The target is the DUF6894 domain-containing protein from Rhizobium sp. BK313, possibly one domain of a longer chain. The binder is a nanobody of 118 residues. Both chains are numbered sequentially from the first residue shown, so the binder's numbers follow no antibody scheme.

Target sequence: MTKVFFTTTDKDGVIVGDTGYDYPDLIAAIAQAKATLAEMASDNIPLQAGDVLSVSIENVRRDTVATMRLVFQIEFPTSAV

Starting binder sequence: QVQLVESGGGLVQAGGSLRLSCAASRSSRIPAYMGWYRQAPGKQRELVADISSAGVTNYADSVKGRFTIARDNAKNTAYLQMNSLKPEDTAVYYCNAPLFKSREVELWGQGTQVTVSS

Co-folded model of the target and the binder:
Amino acid sequence: MTKVFFTTTDKDGVIVGDTGYDYPDLIAAIAQAKATLAEMASDNIPLQAGDVLSVSIENVRRDTVATMRLVFQIEFPTSAV
Amino acid sequence: QVQLVESGGGLVQAGGSLRLSCAASRSSRIPAYMGWYRQAPGKQRELVADISSAGVTNYADSVKGRFTIARDNAKNTAYLQMNSLKPEDTAVYYCNAPLFKSREVELWGQGTQVTVSS
């Protein structure tokens, strides 16, 4: 088991988690962080081009050991047909 | 930065009522849950009640039938109506708002003292 902390960032700002959570390993914590990031994206509707959402995983020393980001973009190509 | 702003609480005689409020300020996000925990001196913090964004409520057995939790998602505010208060309800009440269903990131209020005298 390893204890980790999560920090989220969106357009409203940064929320630093003060509660640690135990996972079998970092891979399990990343899987949970991915699920959280997906939920953040669902909650921020409508998304605008350039929006960045992130979830960071920190160890007990508060070192960041992984960061996952979602970047939303809209592209309107001007290609001639 | 999202913050929880708490109000309500105070001193009341046994059998009386109080209403706590908790607002999630400066947030476009509706928290997955809002609720209260309480902590009496020398005891562990315990869940009192929470409510999901869909309105599903959960109560500790010790408060069922006496406390009612509600939320107004448009105002990002939760309310705890506490009726038939007992001296055993005396504690610091902390608003808690897990932002996600998995509860990995959560907000905590500063705490509100509730004192019930006999």

Nothing described here has been made or tested: the structures are models, and every binding effect is a prediction.

In the starting model, the binder's CDR3 carries most of the interface. F100 lies on a helical patch of the target formed by T36, E39 and M40, and also touches T8 on a strand. Next to it, K101 packs on target E39 and makes a backbone H-bond to it, while S102 H-bonds to Q32. R103 makes a backbone H-bond to Y21, and E104 packs on F6, Y21 and Q32. L99 and V105 both rest on I15, joined by V2 from the framework, and E106 H-bonds to T19. CDR1 adds a polar edge, where S28 H-bonds to D12 and R29 forms salt bridges with D10 and D43 while packing on M40.

In each trial, substitutions are made on the template, the best-ranked design so far, and the result is compared with it.

### Trial 1: F100D/K101A

F100D/K101A swaps the aromatic ring on the target's helix for a short acid and trims the neighboring lysine to a methyl group. The variant ranks worse, and the template stays as it was. In the template, F100 packs on T8, T36, E39 and M40, and K101 packs on E39. The variant gives no reliable pose, so its new contacts cannot be read. A likely reason is that an acid is a poor replacement for an aromatic ring beside M40 and the acidic E39, though the pair does not show which substitution costs more.

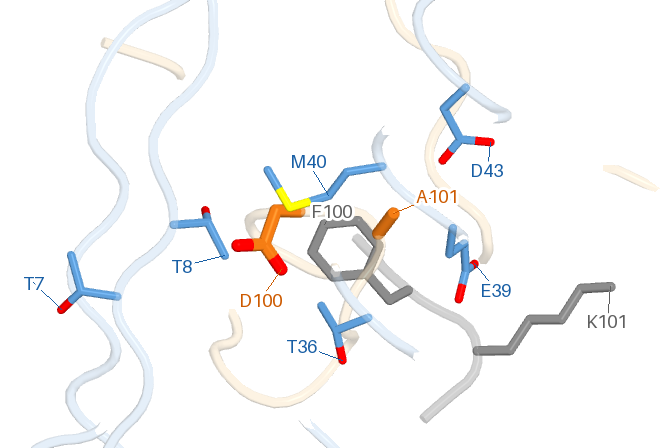
F100D/K101A laid onto the earlier design's pose, with the old side chains in gray, the new ones in orange and target residues including T8, T36, E39 and M40 in blue. Only one of the repeated predictions is pictured each time, with dashes for its possible hydrogen bonds; the text goes by what most predictions agree on, which may be fewer bonds.

### Trial 2: F100L/S102R

F100L/S102R keeps position 100 hydrophobic but drops the ring, and puts a long, charged side chain where a small serine H-bonds to target Q32. This pair is predicted to bind worse, and the template is unchanged. The model does not settle on a trustworthy arrangement, so the fate of the contacts with the helix and Q32 is unknown. Leucine is smaller than phenylalanine and has no ring, which may leave the patch around M40 less well covered. The arginine may be equally to blame.

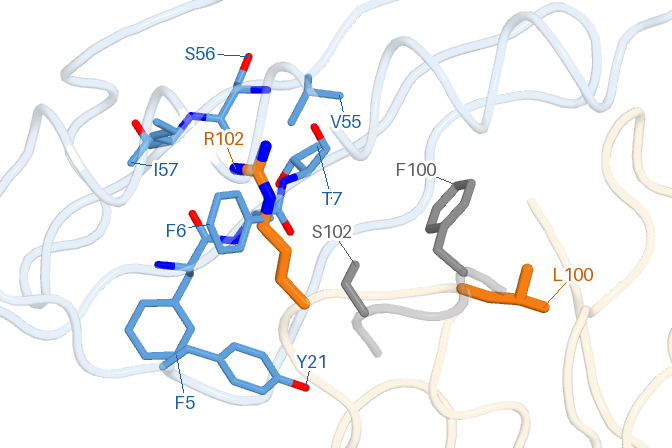
F100L/S102R laid onto the earlier design's pose, with target residues including F6, Y21 and S56 drawn.

### Trial 3: V105Q

V105Q, a single substitution, replaces a small hydrophobic side chain in CDR3 with a longer polar one. Computed binding goes down, and the template is kept. V105 packs on target I15, and the variant has no dependable pose to show what glutamine does there. The plain inference is polarity: an amide is a weaker partner than valine for an isoleucine.

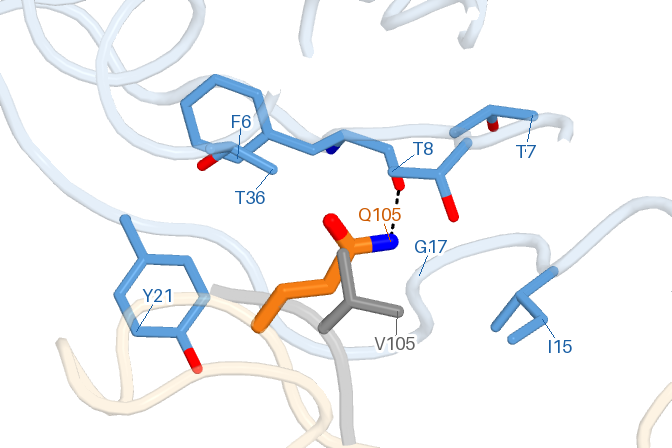
V105Q near target residues I15, T8 and Y21.

### Trial 4: E104N

E104N shortens the side chain at position 104 and removes its negative charge. The variant ranks better and becomes the template. E104 packs on target F6, Y21 and Q32. N104 keeps F6 and Q32, gives up Y21 and gains an H-bond to T36 on the helix. The gain probably comes from a compact, neutral polar group that can pair with T36 while still covering F6.

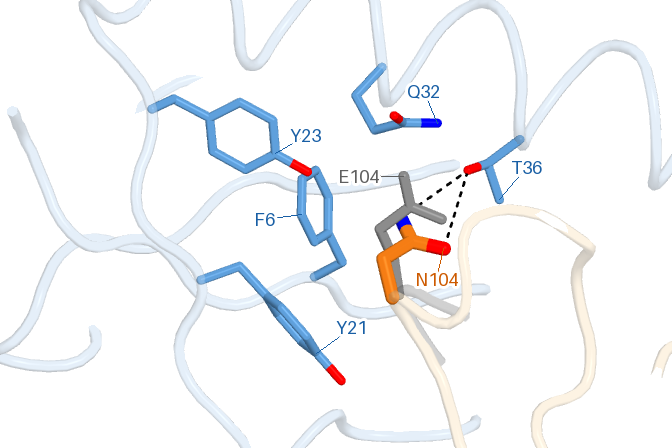
E104N beside target residues F6, Y21, Q32 and T36.

### Trial 5: E106D/L107K

E106D/L107K shortens an acid by one carbon and turns a leucine at the edge of the interface into a lysine. Together they are predicted to stabilize the complex by a large margin, and both enter the template. E106 has a single H-bond, to T19. D106 keeps an H-bond to T19 and adds others to the backbone of D18 and T19, along with a backbone-to-backbone H-bond with D18. L107 has only slight contact with I15, whereas K107 forms a salt bridge with D18 and H-bonds to the backbone of V16. The opposite charges of K107 and D18 offer a simple reason for part of the gain, but the two substitutions are not separated. Elsewhere, S102 now H-bonds to T36 and, through its backbone, to E39, while R29 no longer packs on M40.

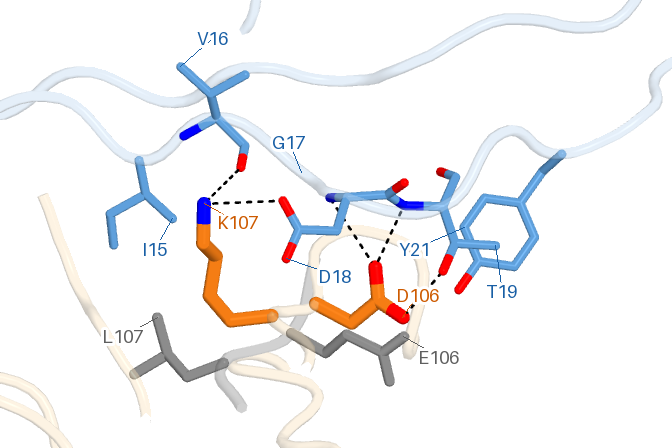
E106D/L107K near target residues V16, D18 and T19.

### Trial 6: K101G/S102L

K101G/S102L removes the side chain at 101 and puts a bulky hydrophobic one at 102. The variant ranks far lower, and the template stands. In the template, K101 packs on target E39, and S102 H-bonds to T36. With no confident model of the variant, those contacts cannot be followed. Leucine cannot make the side-chain H-bond to T36, and glycine has no side chain to lay against E39, so either change could contribute.

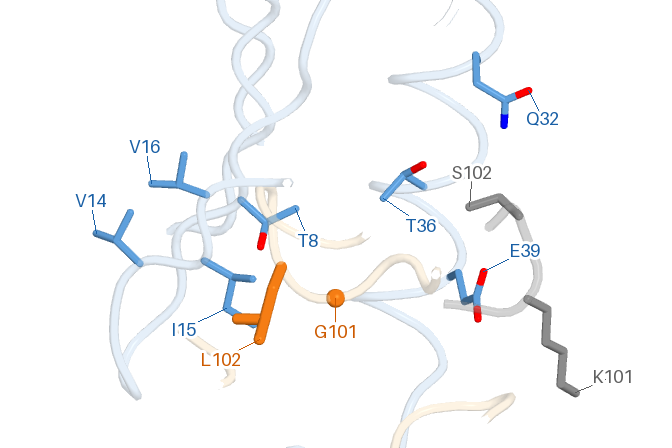
K101G/S102L laid onto the earlier design's pose, with target residues including Q32, T36 and E39 drawn.

### Trial 7: R103F/N104H

R103F/N104H places two ring-bearing side chains side by side in CDR3. Computed binding drops sharply, and the template is retained. The backbone H-bond from position 103 to target Y21 survives. H104 packs on F6 and Y21 but loses N104's contact with Q32 and its H-bond to T36. S102 also loses its H-bonds to T36 and E39. The lost polar contacts with the helix plausibly matter, though the share owed to R103F stays open.

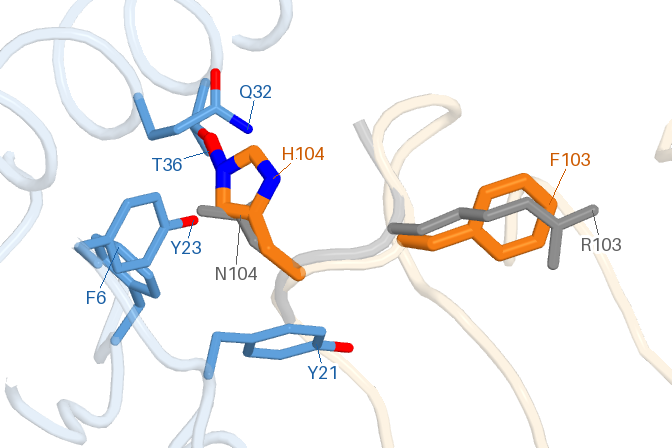
R103F/N104H near target residues F6, Y21, Q32 and T36.

### Trial 8: R29Y/K101R

R29Y/K101R exchanges a CDR1 arginine for a neutral tyrosine and, in CDR3, one basic residue for another. The pair is predicted to destabilize the complex strongly, so neither substitution is carried forward. R29 forms a salt bridge with target D43, and K101 packs on E39. The variant's pose is too uncertain to read. Since K101R preserves the positive charge, the loss of charge at position 29 is the more natural suspect, but this trial cannot prove it.

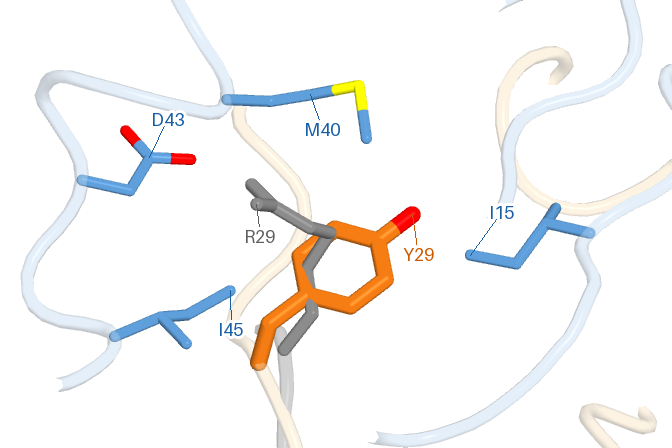
R29Y laid onto the earlier design's pose, with target residues M40 and D43 among those drawn.

### Trial 9: R103Q

R103Q, made alone, replaces a charged side chain with a neutral polar one. It ranks far worse, and the template does not change. The position's one listed contact, a backbone H-bond to target Y21, is still there. The differences lie elsewhere: Q1 no longer packs on V16, S28 loses its H-bond to D12, and W108 trades an H-bond to T19 for packing on D18. These contacts do not clearly explain so large a drop.

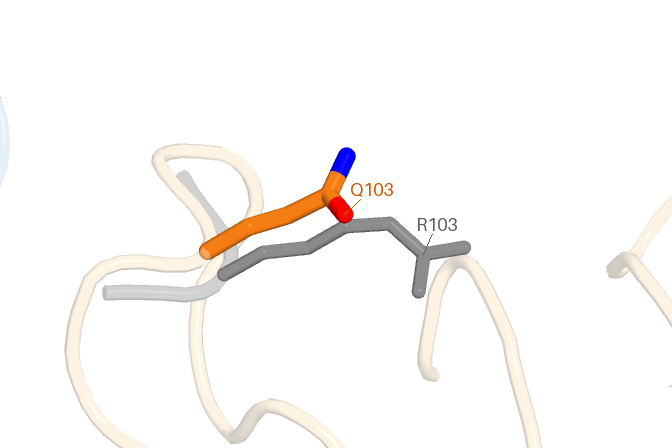
R103Q, where no target residue lies close enough to be drawn.

### Trial 10: S102A/V105S

S102A/V105S takes the hydroxyl away from position 102 and puts one at position 105. The variant is predicted to bind much worse, and the template remains. S102 H-bonds to target T36, which alanine's side chain cannot do, and V105 packs on I15, where serine is smaller and more polar. Both changes run against the local chemistry, but there is no reliable pose to show which matters more.

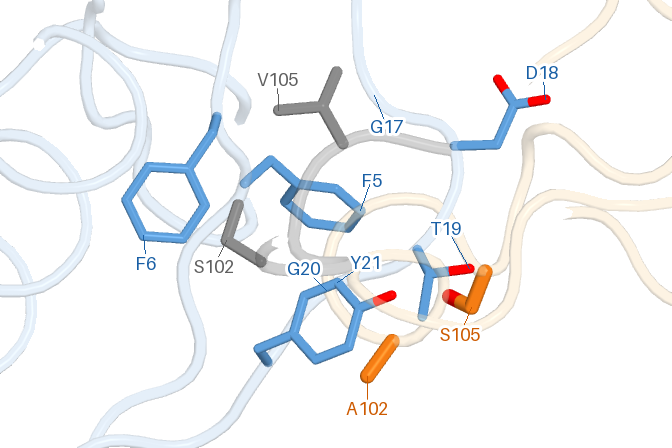
S102A/V105S laid onto the earlier design's pose, with target residues including F6, D18 and Y21 drawn.

### Trial 11: L99F/K101R

L99F/K101R enlarges a hydrophobic side chain and again exchanges lysine for arginine at 101. Computed binding goes up, and both substitutions join the template. F99 still packs on target I15. R101 keeps the packing and backbone H-bond to E39 and adds salt bridges with E39 and D43. Those new charge pairs are a reasonable source of the gain, although L99F may also help. V105 now reaches T8 and K107 touches I15, while S102 loses its H-bonds to T36 and E39.

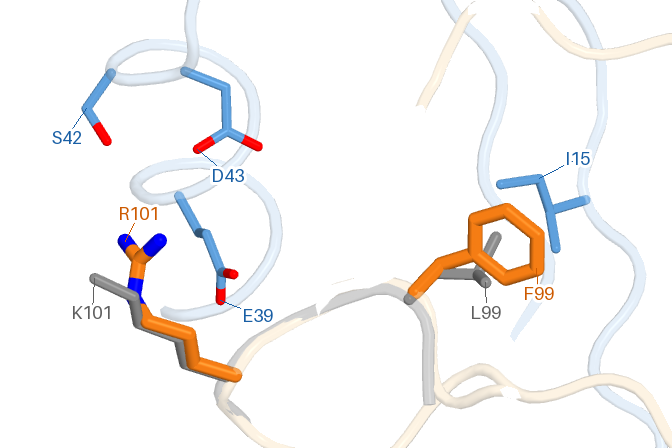
L99F/K101R near target residues I15, E39 and D43.

### Trial 12: N104E

N104E returns position 104 to the starting residue, now in a changed setting. The variant ranks far worse, and N104 stays in the template. N104 packs on target F6 and Q32 and H-bonds to T36. The glutamate yields no confident pose, so its contacts are unknown. The added negative charge is the likely problem.

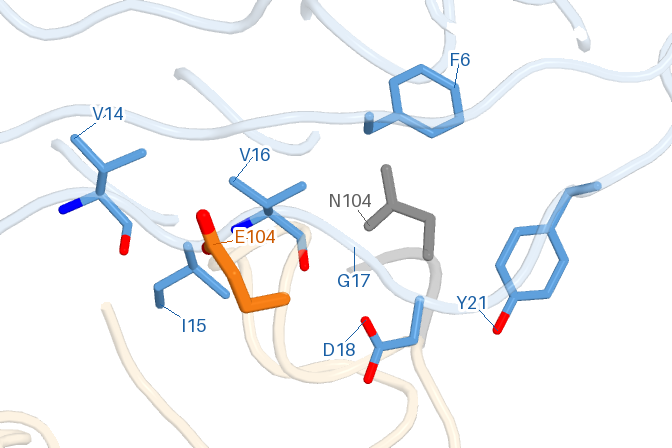
N104E laid onto the earlier design's pose, with target residues including F6, I15 and Y21 drawn.

### Trial 13: R103K/K107Y

R103K/K107Y keeps a positive charge at 103 but replaces the lysine at 107 with a neutral aromatic residue. The pair is predicted to weaken the complex greatly, leaving the template in place. K103 retains the backbone H-bond to target Y21. Y107 still packs on I15 and H-bonds to the backbone of V16, but the salt bridge with D18 is gone. That lost charge pair is a sensible partial reason, with R103K as a possible second one.

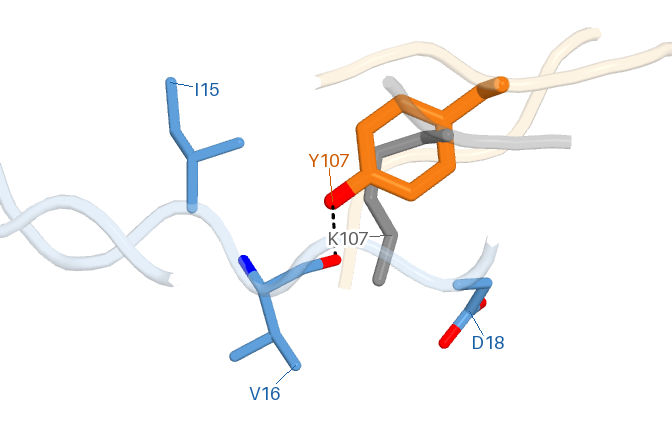
K107Y near target residues I15, V16 and D18.

### Trial 14: S28K/S102T

S28K/S102T brings a positive charge to CDR1 and adds one methyl group at position 102. This variant ranks higher, and it becomes the template. S28 H-bonds to target D12, while K28 packs on D12 instead. S102 has only marginal contact with the helix at this stage, whereas T102 packs on A35 and H-bonds to T36. Threonine's extra methyl group beside A35 probably helps, as may a lysine near an acid, but the trial does not divide the credit.

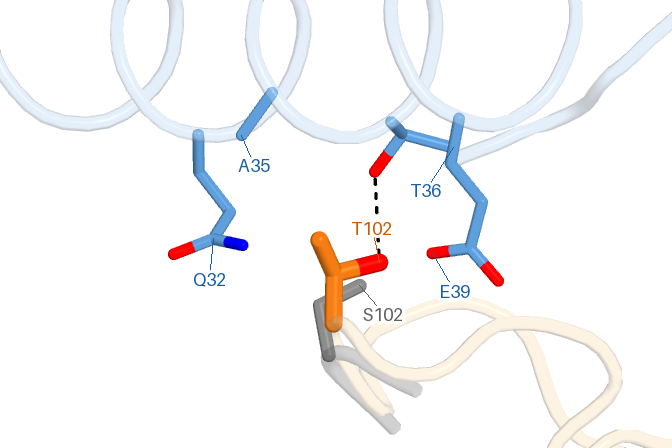
S102T near target residues Q32, A35, T36 and E39.

### Trial 15: T102W/K107P

T102W/K107P puts a very large ring at 102 and a rigid, uncharged proline at 107. Predicted binding falls steeply, and the template is kept. T102 packs on target A35 and H-bonds to T36, and K107 forms a salt bridge with D18. No trustworthy pose shows what replaces them. Proline cannot form that salt bridge, and tryptophan may be too big for a place where threonine fits.

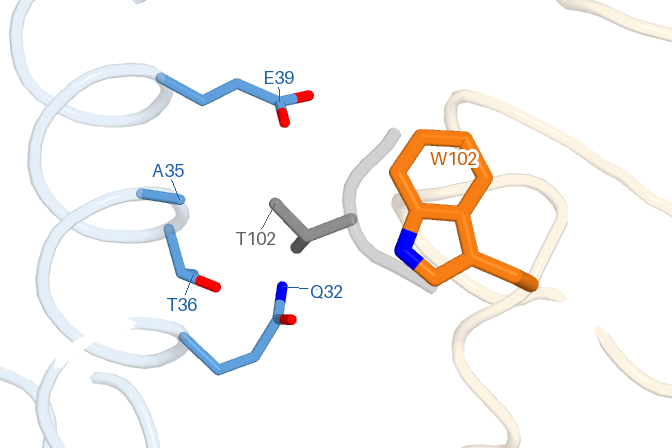
T102W laid onto the earlier design's pose, with target residues Q32, A35, T36 and E39 drawn.

### Trial 16: R101S

R101S cuts a long, charged side chain down to a small neutral one. On its own it ranks far worse, and R101 remains in the template. The backbone H-bond to target E39 persists, but the packing and salt bridge with E39 disappear. The whole pose shifts, and R29 loses its salt bridge with D10. Losing the positive charge opposite E39 is the likely cause.

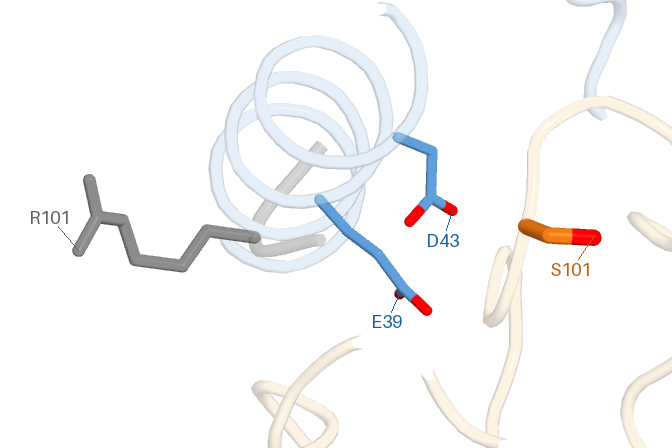
R101S near target residues E39 and D43, with the old binder laid onto the new pose.

### Trial 17: F99Y/N104D

F99Y/N104D adds a hydroxyl to the ring at 99 and a negative charge at 104. The variant is predicted to bind far worse, and the template stands. F99 packs on target I15, and N104 packs on F6 and Q32 and H-bonds to T36. The pose is again unreliable. Aspartate is close to asparagine in size, so its charge is a plausible fault, but the added hydroxyl beside I15 could also contribute.

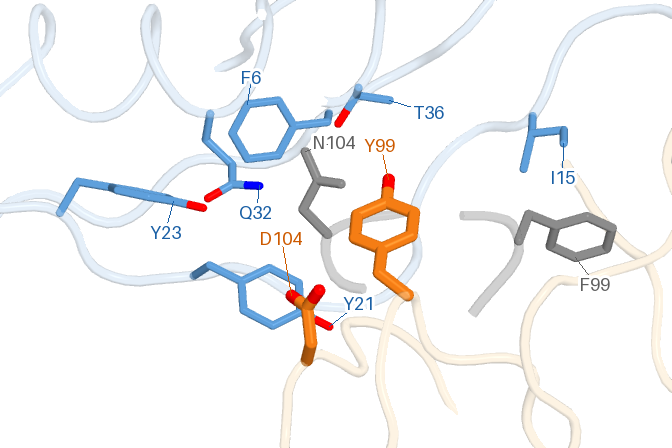
F99Y/N104D laid onto the earlier design's pose, with target residues including F6, I15, Q32 and T36 drawn.

### Final design

The best design is the template from trial 14. It differs from the start by S28K, L99F, K101R, S102T, E104N, E106D and L107K, and it ranks far better than the start, with a confident predicted interface.

Final binder sequence: QVQLVESGGGLVQAGGSLRLSCAASRSKRIPAYMGWYRQAPGKQRELVADISSAGVTNYADSVKGRFTIARDNAKNTAYLQMNSLKPEDTAVYYCNAPFFRTRNVDKWGQGTQVTVSS

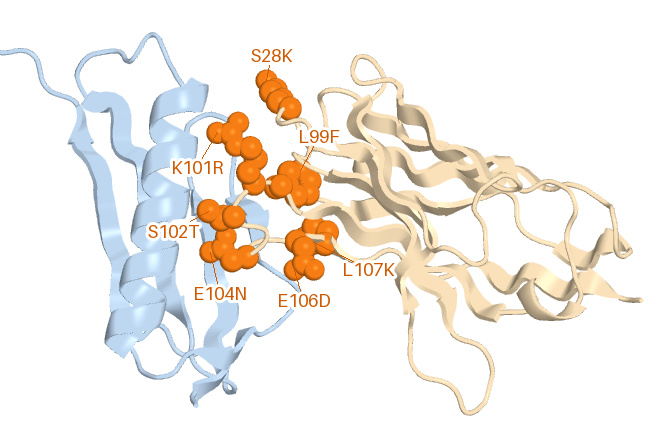
The whole final complex, with the target in pale blue, the binder in pale orange and the side chains that differ from the start as orange spheres.

### What this target wants from a binder

The predictions favor a CDR3 that combines a hydrophobic core with well-placed charges. Binder position 100 favors a large aromatic residue over T8, T36, E39 and M40; aspartate and leucine both rank worse there, each alongside a second substitution. Positions 99 and 105 face I15 and favor hydrophobic side chains. The evidence is firmest at 105, where glutamine alone ranks worse.

The target's acids call for basic partners. Arginine at 101 suits E39, and its loss alone is costly. Arginine at 29 pairs with D10 and D43, and lysine at 107 pairs with D18, though both positions are tested only in combination with others. Aspartate at 106 suits the D18 and T19 backbone, again with shared credit.

Facing Q32, A35 and T36, position 102 favors a small side chain with a hydroxyl, threonine in the final design; larger or purely hydrophobic choices all fall in paired trials. Position 104 favors neutral asparagine, and going back to glutamate is costly on its own. Arginine at 103 is best left alone, even though its modelled contacts do not show why.

The things to avoid are acids at 100 and 104, polar side chains against I15, and the loss of positive charge opposite E39 and, probably, D18 and D43.